# Fitting a nanobody to carbonic anhydrase

A leucine on a surface loop of the target lies against several side chains of the starting nanobody, with a histidine next along the loop. The target is a carbonic anhydrase from the FCB group of bacteria, possibly just one domain of it. All structures and changes in binding here are computed, not measured.

Target sequence: MIQAGTVVQSNVEPYHHFIALTSPNAADEVLFVTCSDARHFPFEPVRLHEGDHPFVVKETALVLKRTRRVAVAKIASNIPLHFARRTPLDAAVLQRLQAEAKASGRLPPAWIDDLP

Starting nanobody: QVQLQESGGGLVQPGGSLTLSCAASGYTGSIVVTGWFRQAPGKENEGVAAIRRNDGIATYADSVKGRFTISRDNAKDTVYLRMNSLKPEDTAIYYCASKARTRDLLDATYYWGQGTQVTVSS

Predicted complex (target, then binder):
């Protein structure tokens, strides 16, 4: 099931990780966020650090400018071929990311409503 | 322009084993992941297993973990699905699918084989 804190990794190079930053809204969509090496996105304010998740081996940016509102079914139908499912984020990490994304000013106001 | 040919399907008793093969031809250098989907009567297509061409890392659906093993032989452009401990619920048409590099991360377009029937019945 795709819920807030779900982590997937693409099986297509460069094998980026993605997170569902929200639980499904009324349209059954989540905010689907690319995770990338923070050095490539120096102005993205929301970061993961070593210890936040096993995939995070260096400072990692949530690339909010590439975030998409994506139907759960479209993500789920790509598991396991395009996406490999990974351990979900710990609740404390997820809550921090959600609060920081909301405060960032980087998301459309309509998408802020999807955040808790 | 990638063509996929499955083989190895058949009738098997519960608890039995089969190995499916998927041979790729054409412009196979563009392939980045190959895997298997299955479709049982009256059900949606289900992803079963995938293997990355570059490093051989495999991913499985929860329903087949521990019973199925996907592997590849890049010299032959062939991917294998070894299916052990087969159950009646595994009865389906199994399709090999491969994906070329794409710009859209959520593009679910695959090259598909013709399908091979697996029937698990006493």
């Amino acid at each position: 099931m795709i819920q807030a804190g779900t982590v997937v990794q693409s099986n297509v190079e460069p094998y980026h990780h993605f997170i569902a930053l929200t639980s499904p809204n009324a349209a059954d969509e989540v905010l689907f966020v690319t995770c990338s090496d923070a050095r490539h996105f120096p102005f993205e304010p929301v970061r993961l650090h070593e210890g936040d998740h096993p995939f995070v081996v260096k400072e990692t940016a949530l690339v909010l400018k590439r975030t998409r509102r994506v139907a759960v079914a479209k993500i789920a139908s790509n598991i396991p071929l395009h996406f490999a499912r990974r351990t979900p984020l710990d609740a404390a990490v997820l809550q921090r990311l959600q609060a920081e994304a909301k405060a960032s000013g980087r998301l459309p106001p309509a998408w802020i409503d999807d955040l808790p | 322009q990638v063509q996929l040919q499955e083989s190895g399907g058949g009738l098997v008793q519960p608890g039995g084993s089969l190995t499916l093969s998927c041979a790729a031809s054409g412009y196979t250098g563009s392939i980045v992941v190959t895997g298997w989907f299955r479709q049982a009567p009256g059900k949606e297509n289900e992803g079963v297993a995938a293997i990355r061409r570059n490093d051989g890392i495999a991913t499985y659906a929860d329903s087949v973990k521990g019973r199925f093993t996907i592997s590849r032989d890049n010299a032959k452009d062939t991917v294998y699905l070894r299916m052990n401990s087969l159950k009646p619920e595994d009865t389906a048409i199994y399709y090999c699918a491969s994906k070329a590099r794409t710009r859209d991360l959520l593009d679910a377009t695959y090259y598909w084989g013709q399908g091979t029937q697996v029937t698990v019945s006493s």

Numbering runs sequentially along each chain, without an antibody scheme. The leucine and histidine are the target's L81 and H82. Every mutation is in the nanobody, and each design is built from and compared with the current lead, initially the starting sequence.

## Design 1: L105->Q

L105, in CDR3, rests on the target's F18, and its backbone hydrogen-bonds to the target's H82. After L105->Q, the predicted affinity is about the same. Glutamine keeps both interactions and adds a hydrogen bond to the target's S10, which may only repay the cost of shedding water. The lead is unchanged.

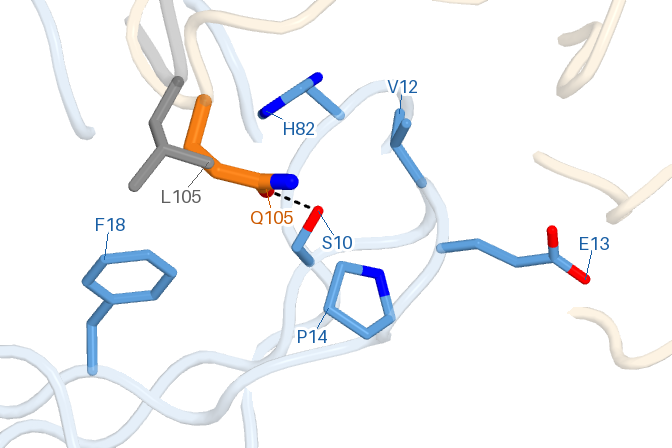
L105->Q near the target's S10, F18 and H82, with the old side chain gray, the new one orange and target residues blue. These views use one predicted model apiece and draw its polar contacts as dashes; the discussion ignores those that don't recur across predictions.

## Design 2: L105->P

The same leucine, against the target's F18 and H82, now becomes proline. This variant is predicted to perform better than the current lead. Proline preserves both interactions, and the nanobody's T59 gains a hydrogen bond to the backbone of the target's P80. The ring may steady CDR3 in this setting. L105->P is carried forward.

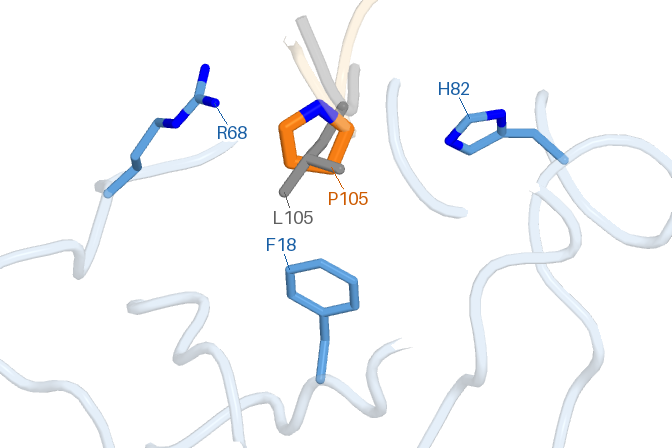
L105->P with the target's F18, R68 and H82.

## Design 3: Y110->E

Y110, in CDR3, hydrogen-bonds to the target's N78 and leans on its L81. Owing to Y110->E, the modelled complex weakens greatly. Glutamate finds no lasting partner, and the T59 bond disappears, although the nanobody's K99 picks up contacts with N78 and L81. A short, charged side chain probably cannot replace a ring that both covers a leucine and holds out a hydroxyl. Tyrosine stays.

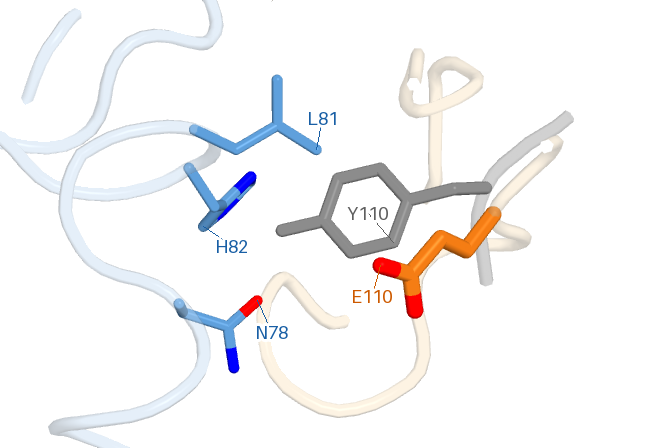
Y110->E with the target's N78, L81 and H82.

## Design 4: L106->N

L106, in CDR3, nestles among the target's F32, R68, V70 and F83. After L106->N, the predicted affinity is far lower. No reliable bound arrangement emerges, so the new contacts are unknown. Asparagine is similar in size but polar, and likely suits this largely hydrophobic patch poorly. Leucine stays.

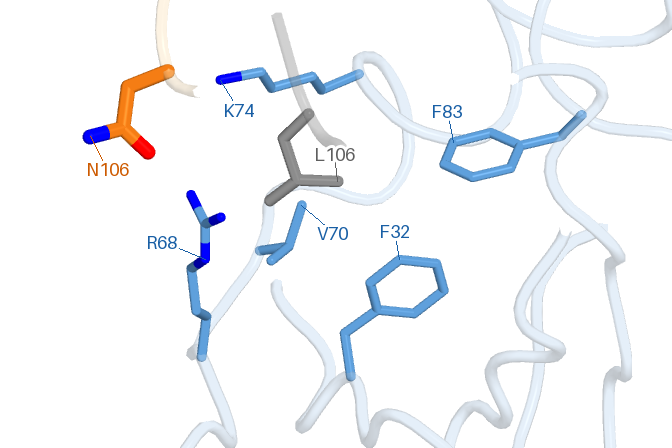
L106->N, laid onto the earlier design's pose, with the target's F32, R68, V70, K74 and F83.

## Design 5: N54->R

N54, in CDR2, hydrogen-bonds to the target's E13. The N54->R variant is predicted to perform on par with the current lead. Arginine makes a salt bridge with E13, but water competes well for exposed charges, which may explain the lack of gain. The mutation is not kept.

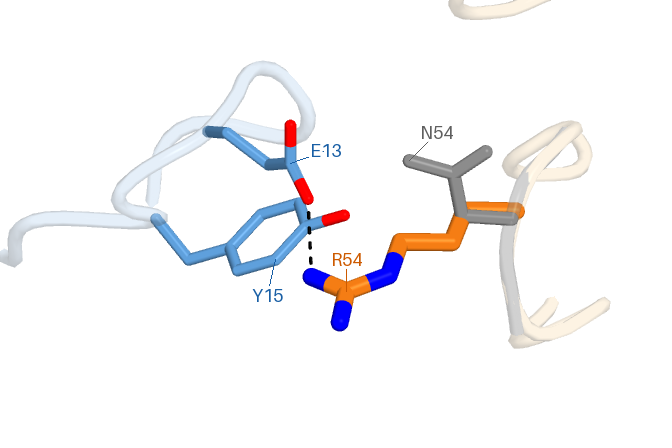
N54->R with the target's E13 and Y15.

## Design 6: A97->M

A97, at the base of CDR3, only grazes the target's L81. Owing to A97->M, the modelled complex weakens sharply. The variant cannot be placed on the target with confidence. Methionine may crowd L81 or disturb the nanobody's own packing, so a light contact need not mean spare room. Alanine stays.

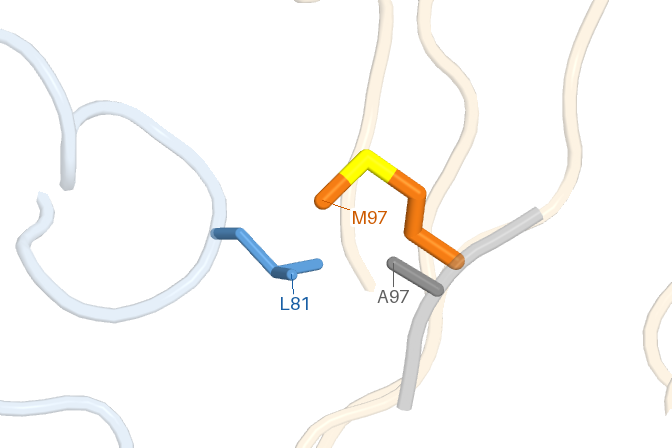
A97->M with the target's L81.

## Design 7: V33->L

V33, in CDR1, touches the target's N11. After V33->L, the predicted affinity is higher. Leucine keeps that contact and reaches the target's L81. The nanobody's A61 also meets the target's P80, and Y110 gains a hydrogen bond to the backbone of the target's H82, while N54 loses its bond to E13. The longer side chain plausibly helps the target's loop settle in. V33->L joins the lead.

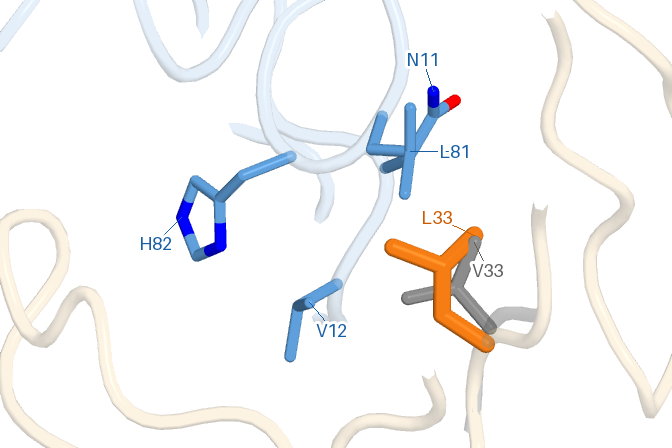
V33->L with the target's N11, V12, L81 and H82.

## Design 8: A108->F

A108, in CDR3, just brushes the target's N78. The A108->F variant is predicted to outperform the current lead. The ring lies against the target's K74, N78, H82 and F83, apparently covering surface that alanine leaves bare. Elsewhere, the nanobody's K99 and L106 gain the target's V12 and F18 respectively, while its V32 leaves V12 and its L33 leaves L81. A108->F is carried forward.

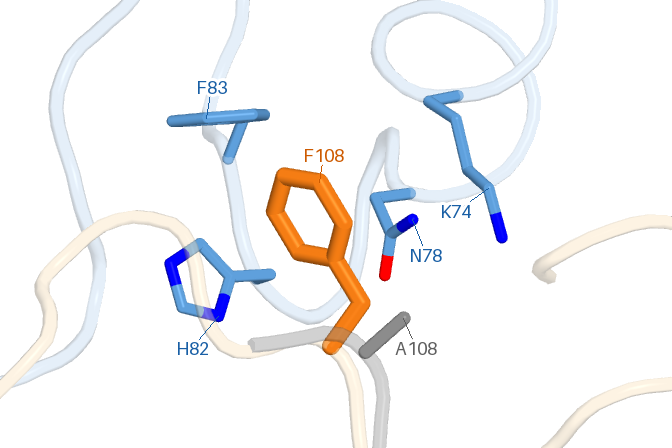
A108->F with the target's K74, N78, H82 and F83.

## Design 9: F108->I

F108, lying against the target's K74, N78, H82 and F83, becomes isoleucine. Owing to F108->I, the modelled complex weakens. Isoleucine keeps the other neighbors but misses F83. Hydrophobicity alone seems insufficient without the ring's reach and flat face. Phenylalanine stays.

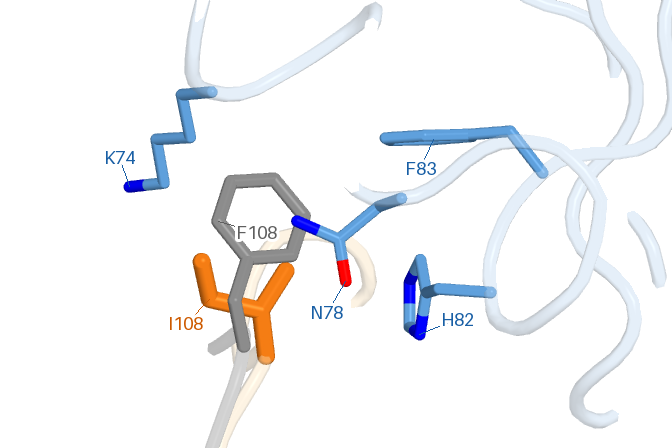
F108->I with the target's K74, N78, H82 and F83.

## Design 10: F108->Q

Glutamine now replaces the ring that spans from the target's K74 to its F83. After F108->Q, the predicted affinity is much lower. Glutamine hydrogen-bonds to the target's N78 and the backbone of K74, but loses H82 and F83, and the contacts that K99 and L106 gained in design 8 disappear. New hydrogen bonds apparently cannot pay for lost packing and a partly buried amide. The lead is unchanged.

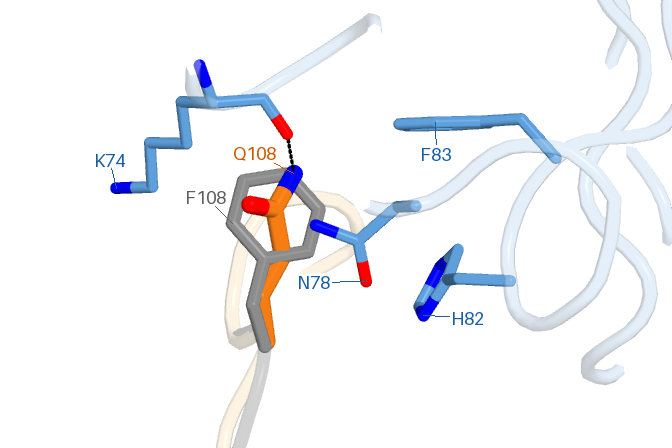
F108->Q with the target's K74, N78, H82 and F83.

## Design 11: F108->G

This mutation removes the side chain lying on the target's K74, N78, H82 and F83 altogether. The F108->G variant is predicted to perform worse than the current lead. Glycine scarcely reaches N78, and neighboring contacts rearrange. The loss is smaller than with glutamine, suggesting that a bare patch costs less than a polar occupant. Phenylalanine is retained.

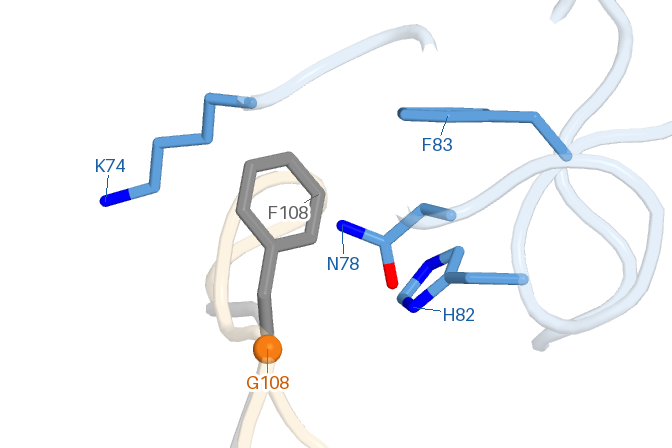
F108->G with the target's K74, N78, H82 and F83.

## Design 12: F108->W

Tryptophan takes the place of F108 beside the target's K74, N78, H82 and F83. Owing to F108->W, the modelled complex weakens. The larger ring keeps all these neighbors and adds the target's V70, but the nanobody's D104 loses its salt bridge to the target's R68. The extra bulk may nudge CDR3 out of place. The lead stands.

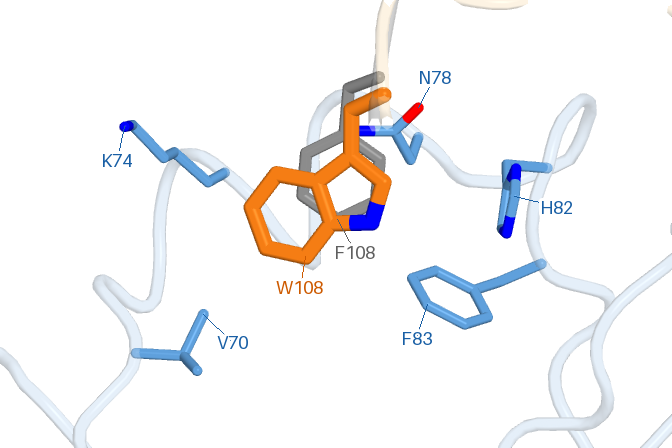
F108->W with the target's V70, K74, N78, H82 and F83.

## Design 13: P105->L

P105 touches the target's F18 and bonds to its H82 through the backbone, and this mutation restores the original leucine. After P105->L, the predicted affinity is essentially unchanged. Leucine keeps both interactions and adds the target's P14 and H16. Proline's earlier advantage thus seems to depend on the rest of the sequence, which now includes L33 and F108. With nothing gained, proline stays.

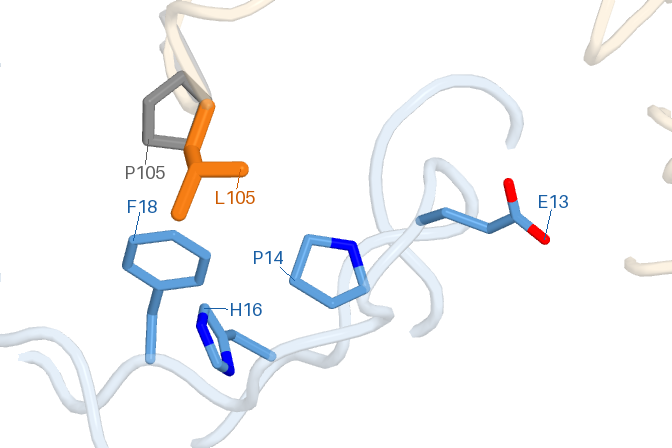
P105->L with the target's E13, P14, H16 and F18.

## Design 14: N54->I

In the current lead, N54 has only a faint contact with the target's E13. The N54->I variant is predicted to perform about as well as that lead. Isoleucine merely skims the target's Y15, probably burying too little surface to matter. It is not kept.

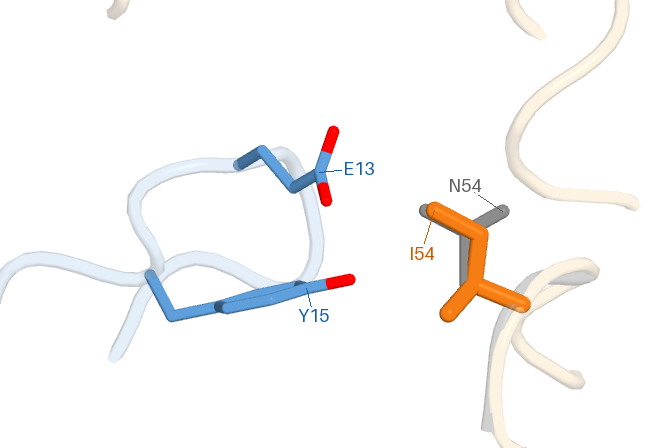
N54->I with the target's E13 and Y15.

## Design 15: Y110->L

Y110 now rests on the target's L81 and hydrogen-bonds to both N78 and the backbone of H82. Owing to Y110->L, the modelled complex weakens severely. Leucine makes neither bond and hardly meets L81. Together with design 3, this suggests that the position needs tyrosine's combination of reach, ring and hydroxyl. Tyrosine stays.

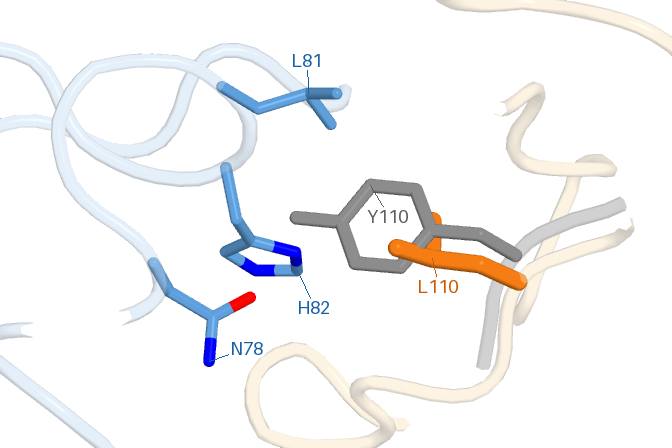
Y110->L with the target's N78, L81 and H82.

## Design 16: A50->V

A50, in CDR2, sits against the target's L81. After A50->V, the predicted affinity is far lower. Valine still touches L81, but the nanobody's R52 and T59 lose their hydrogen bonds to the target's N11 and P80 backbone respectively. The branched side chain probably props the surfaces slightly apart. Alanine stays.

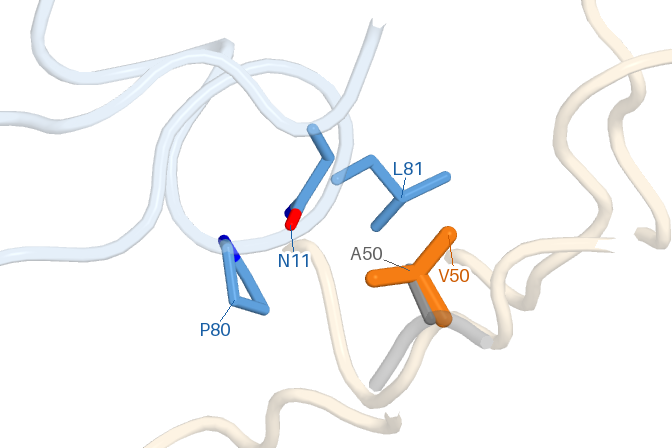
A50->V with the target's N11, P80 and L81.

## Design 17: K99->N

K99, in CDR3, lies along the target's V12 and H82. The K99->N variant is predicted to perform far worse than the current lead. Asparagine hydrogen-bonds to H82, and the nanobody's R101 gains a salt bridge with the target's E13, but lysine's packing is gone, as is the bond from Y110 to H82. Lysine's long hydrocarbon stem is likely what matters here. Lysine stays.

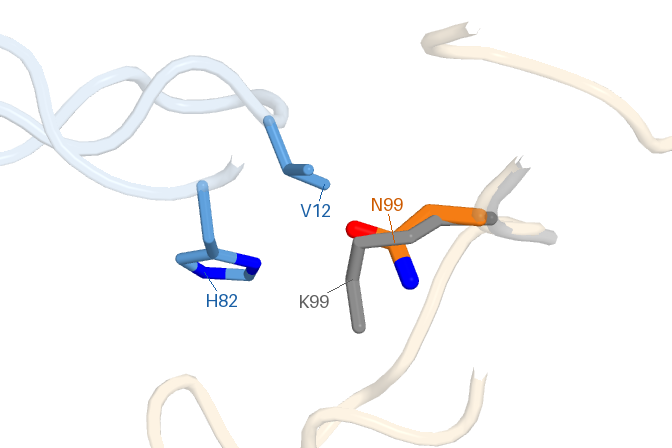
K99->N with the target's V12 and H82.

## Design 18: N54->G

N54, only lightly touching the target's E13, becomes glycine. With N54->G, the modelled complex holds together much as before. Glycine has no persistent contact with the target. As arginine and isoleucine also change little, this position appears peripheral. The lead is unchanged.

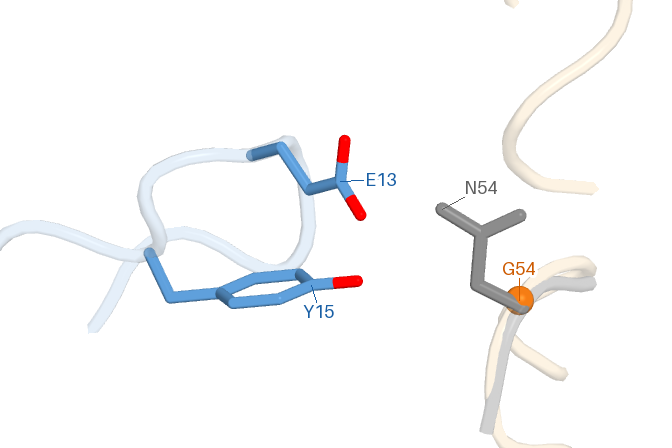
N54->G with the target's E13 and Y15.

## The best design

The best design overall is design 8, which carries V33->L, L105->P and A108->F. It is predicted to bind far better than the starting nanobody, and its interface is modelled with confidence.

Final nanobody: QVQLQESGGGLVQPGGSLTLSCAASGYTGSIVLTGWFRQAPGKENEGVAAIRRNDGIATYADSVKGRFTISRDNAKDTVYLRMNSLKPEDTAIYYCASKARTRDPLDFTYYWGQGTQVTVSS

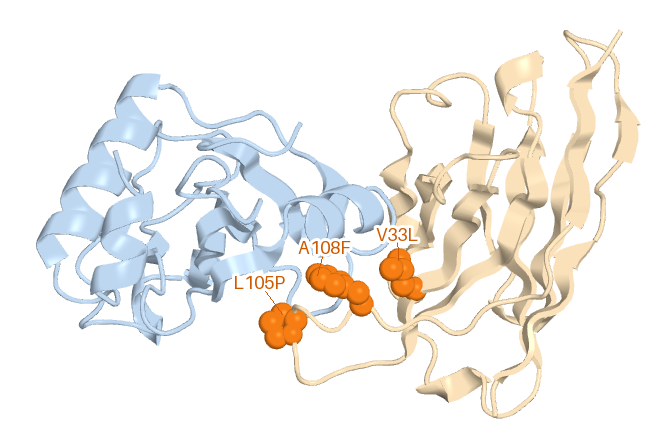
The whole final complex, with the target pale blue, the nanobody pale orange and the side chains that differ from the start as orange spheres.

## What this target wants

The predictions favor a close fit around the target's loop from P80 to H82. On the nanobody, F37 and A50 meet L81, and Y110 covers it while hydrogen-bonding to N78 and the H82 backbone. Alanine is favored at 50 and 97, leucine over valine at 33, and lysine's long chain at 99. The nanobody's R52 and T59 add hydrogen bonds to the target's N11 and P80.

On the neighboring surface, the predictions favor hydrophobic side chains of the proper size: leucine at 106 against the target's F18, F32 and R68, and phenylalanine at 108 against its K74, N78, H82 and F83. The nanobody's D104 pairs with the target's R68 alongside. Position 105 accepts proline or leucine, both keeping the backbone bond to H82, and position 54 tolerates every residue tried.

The predictions disfavor extra bulk at 50 and 97, polar replacements at 106 and 108, a larger or smaller side chain than phenylalanine at 108, and giving up Y110 or K99. Against this target, an added hydrogen bond or salt bridge is not expected to make up for lost packing.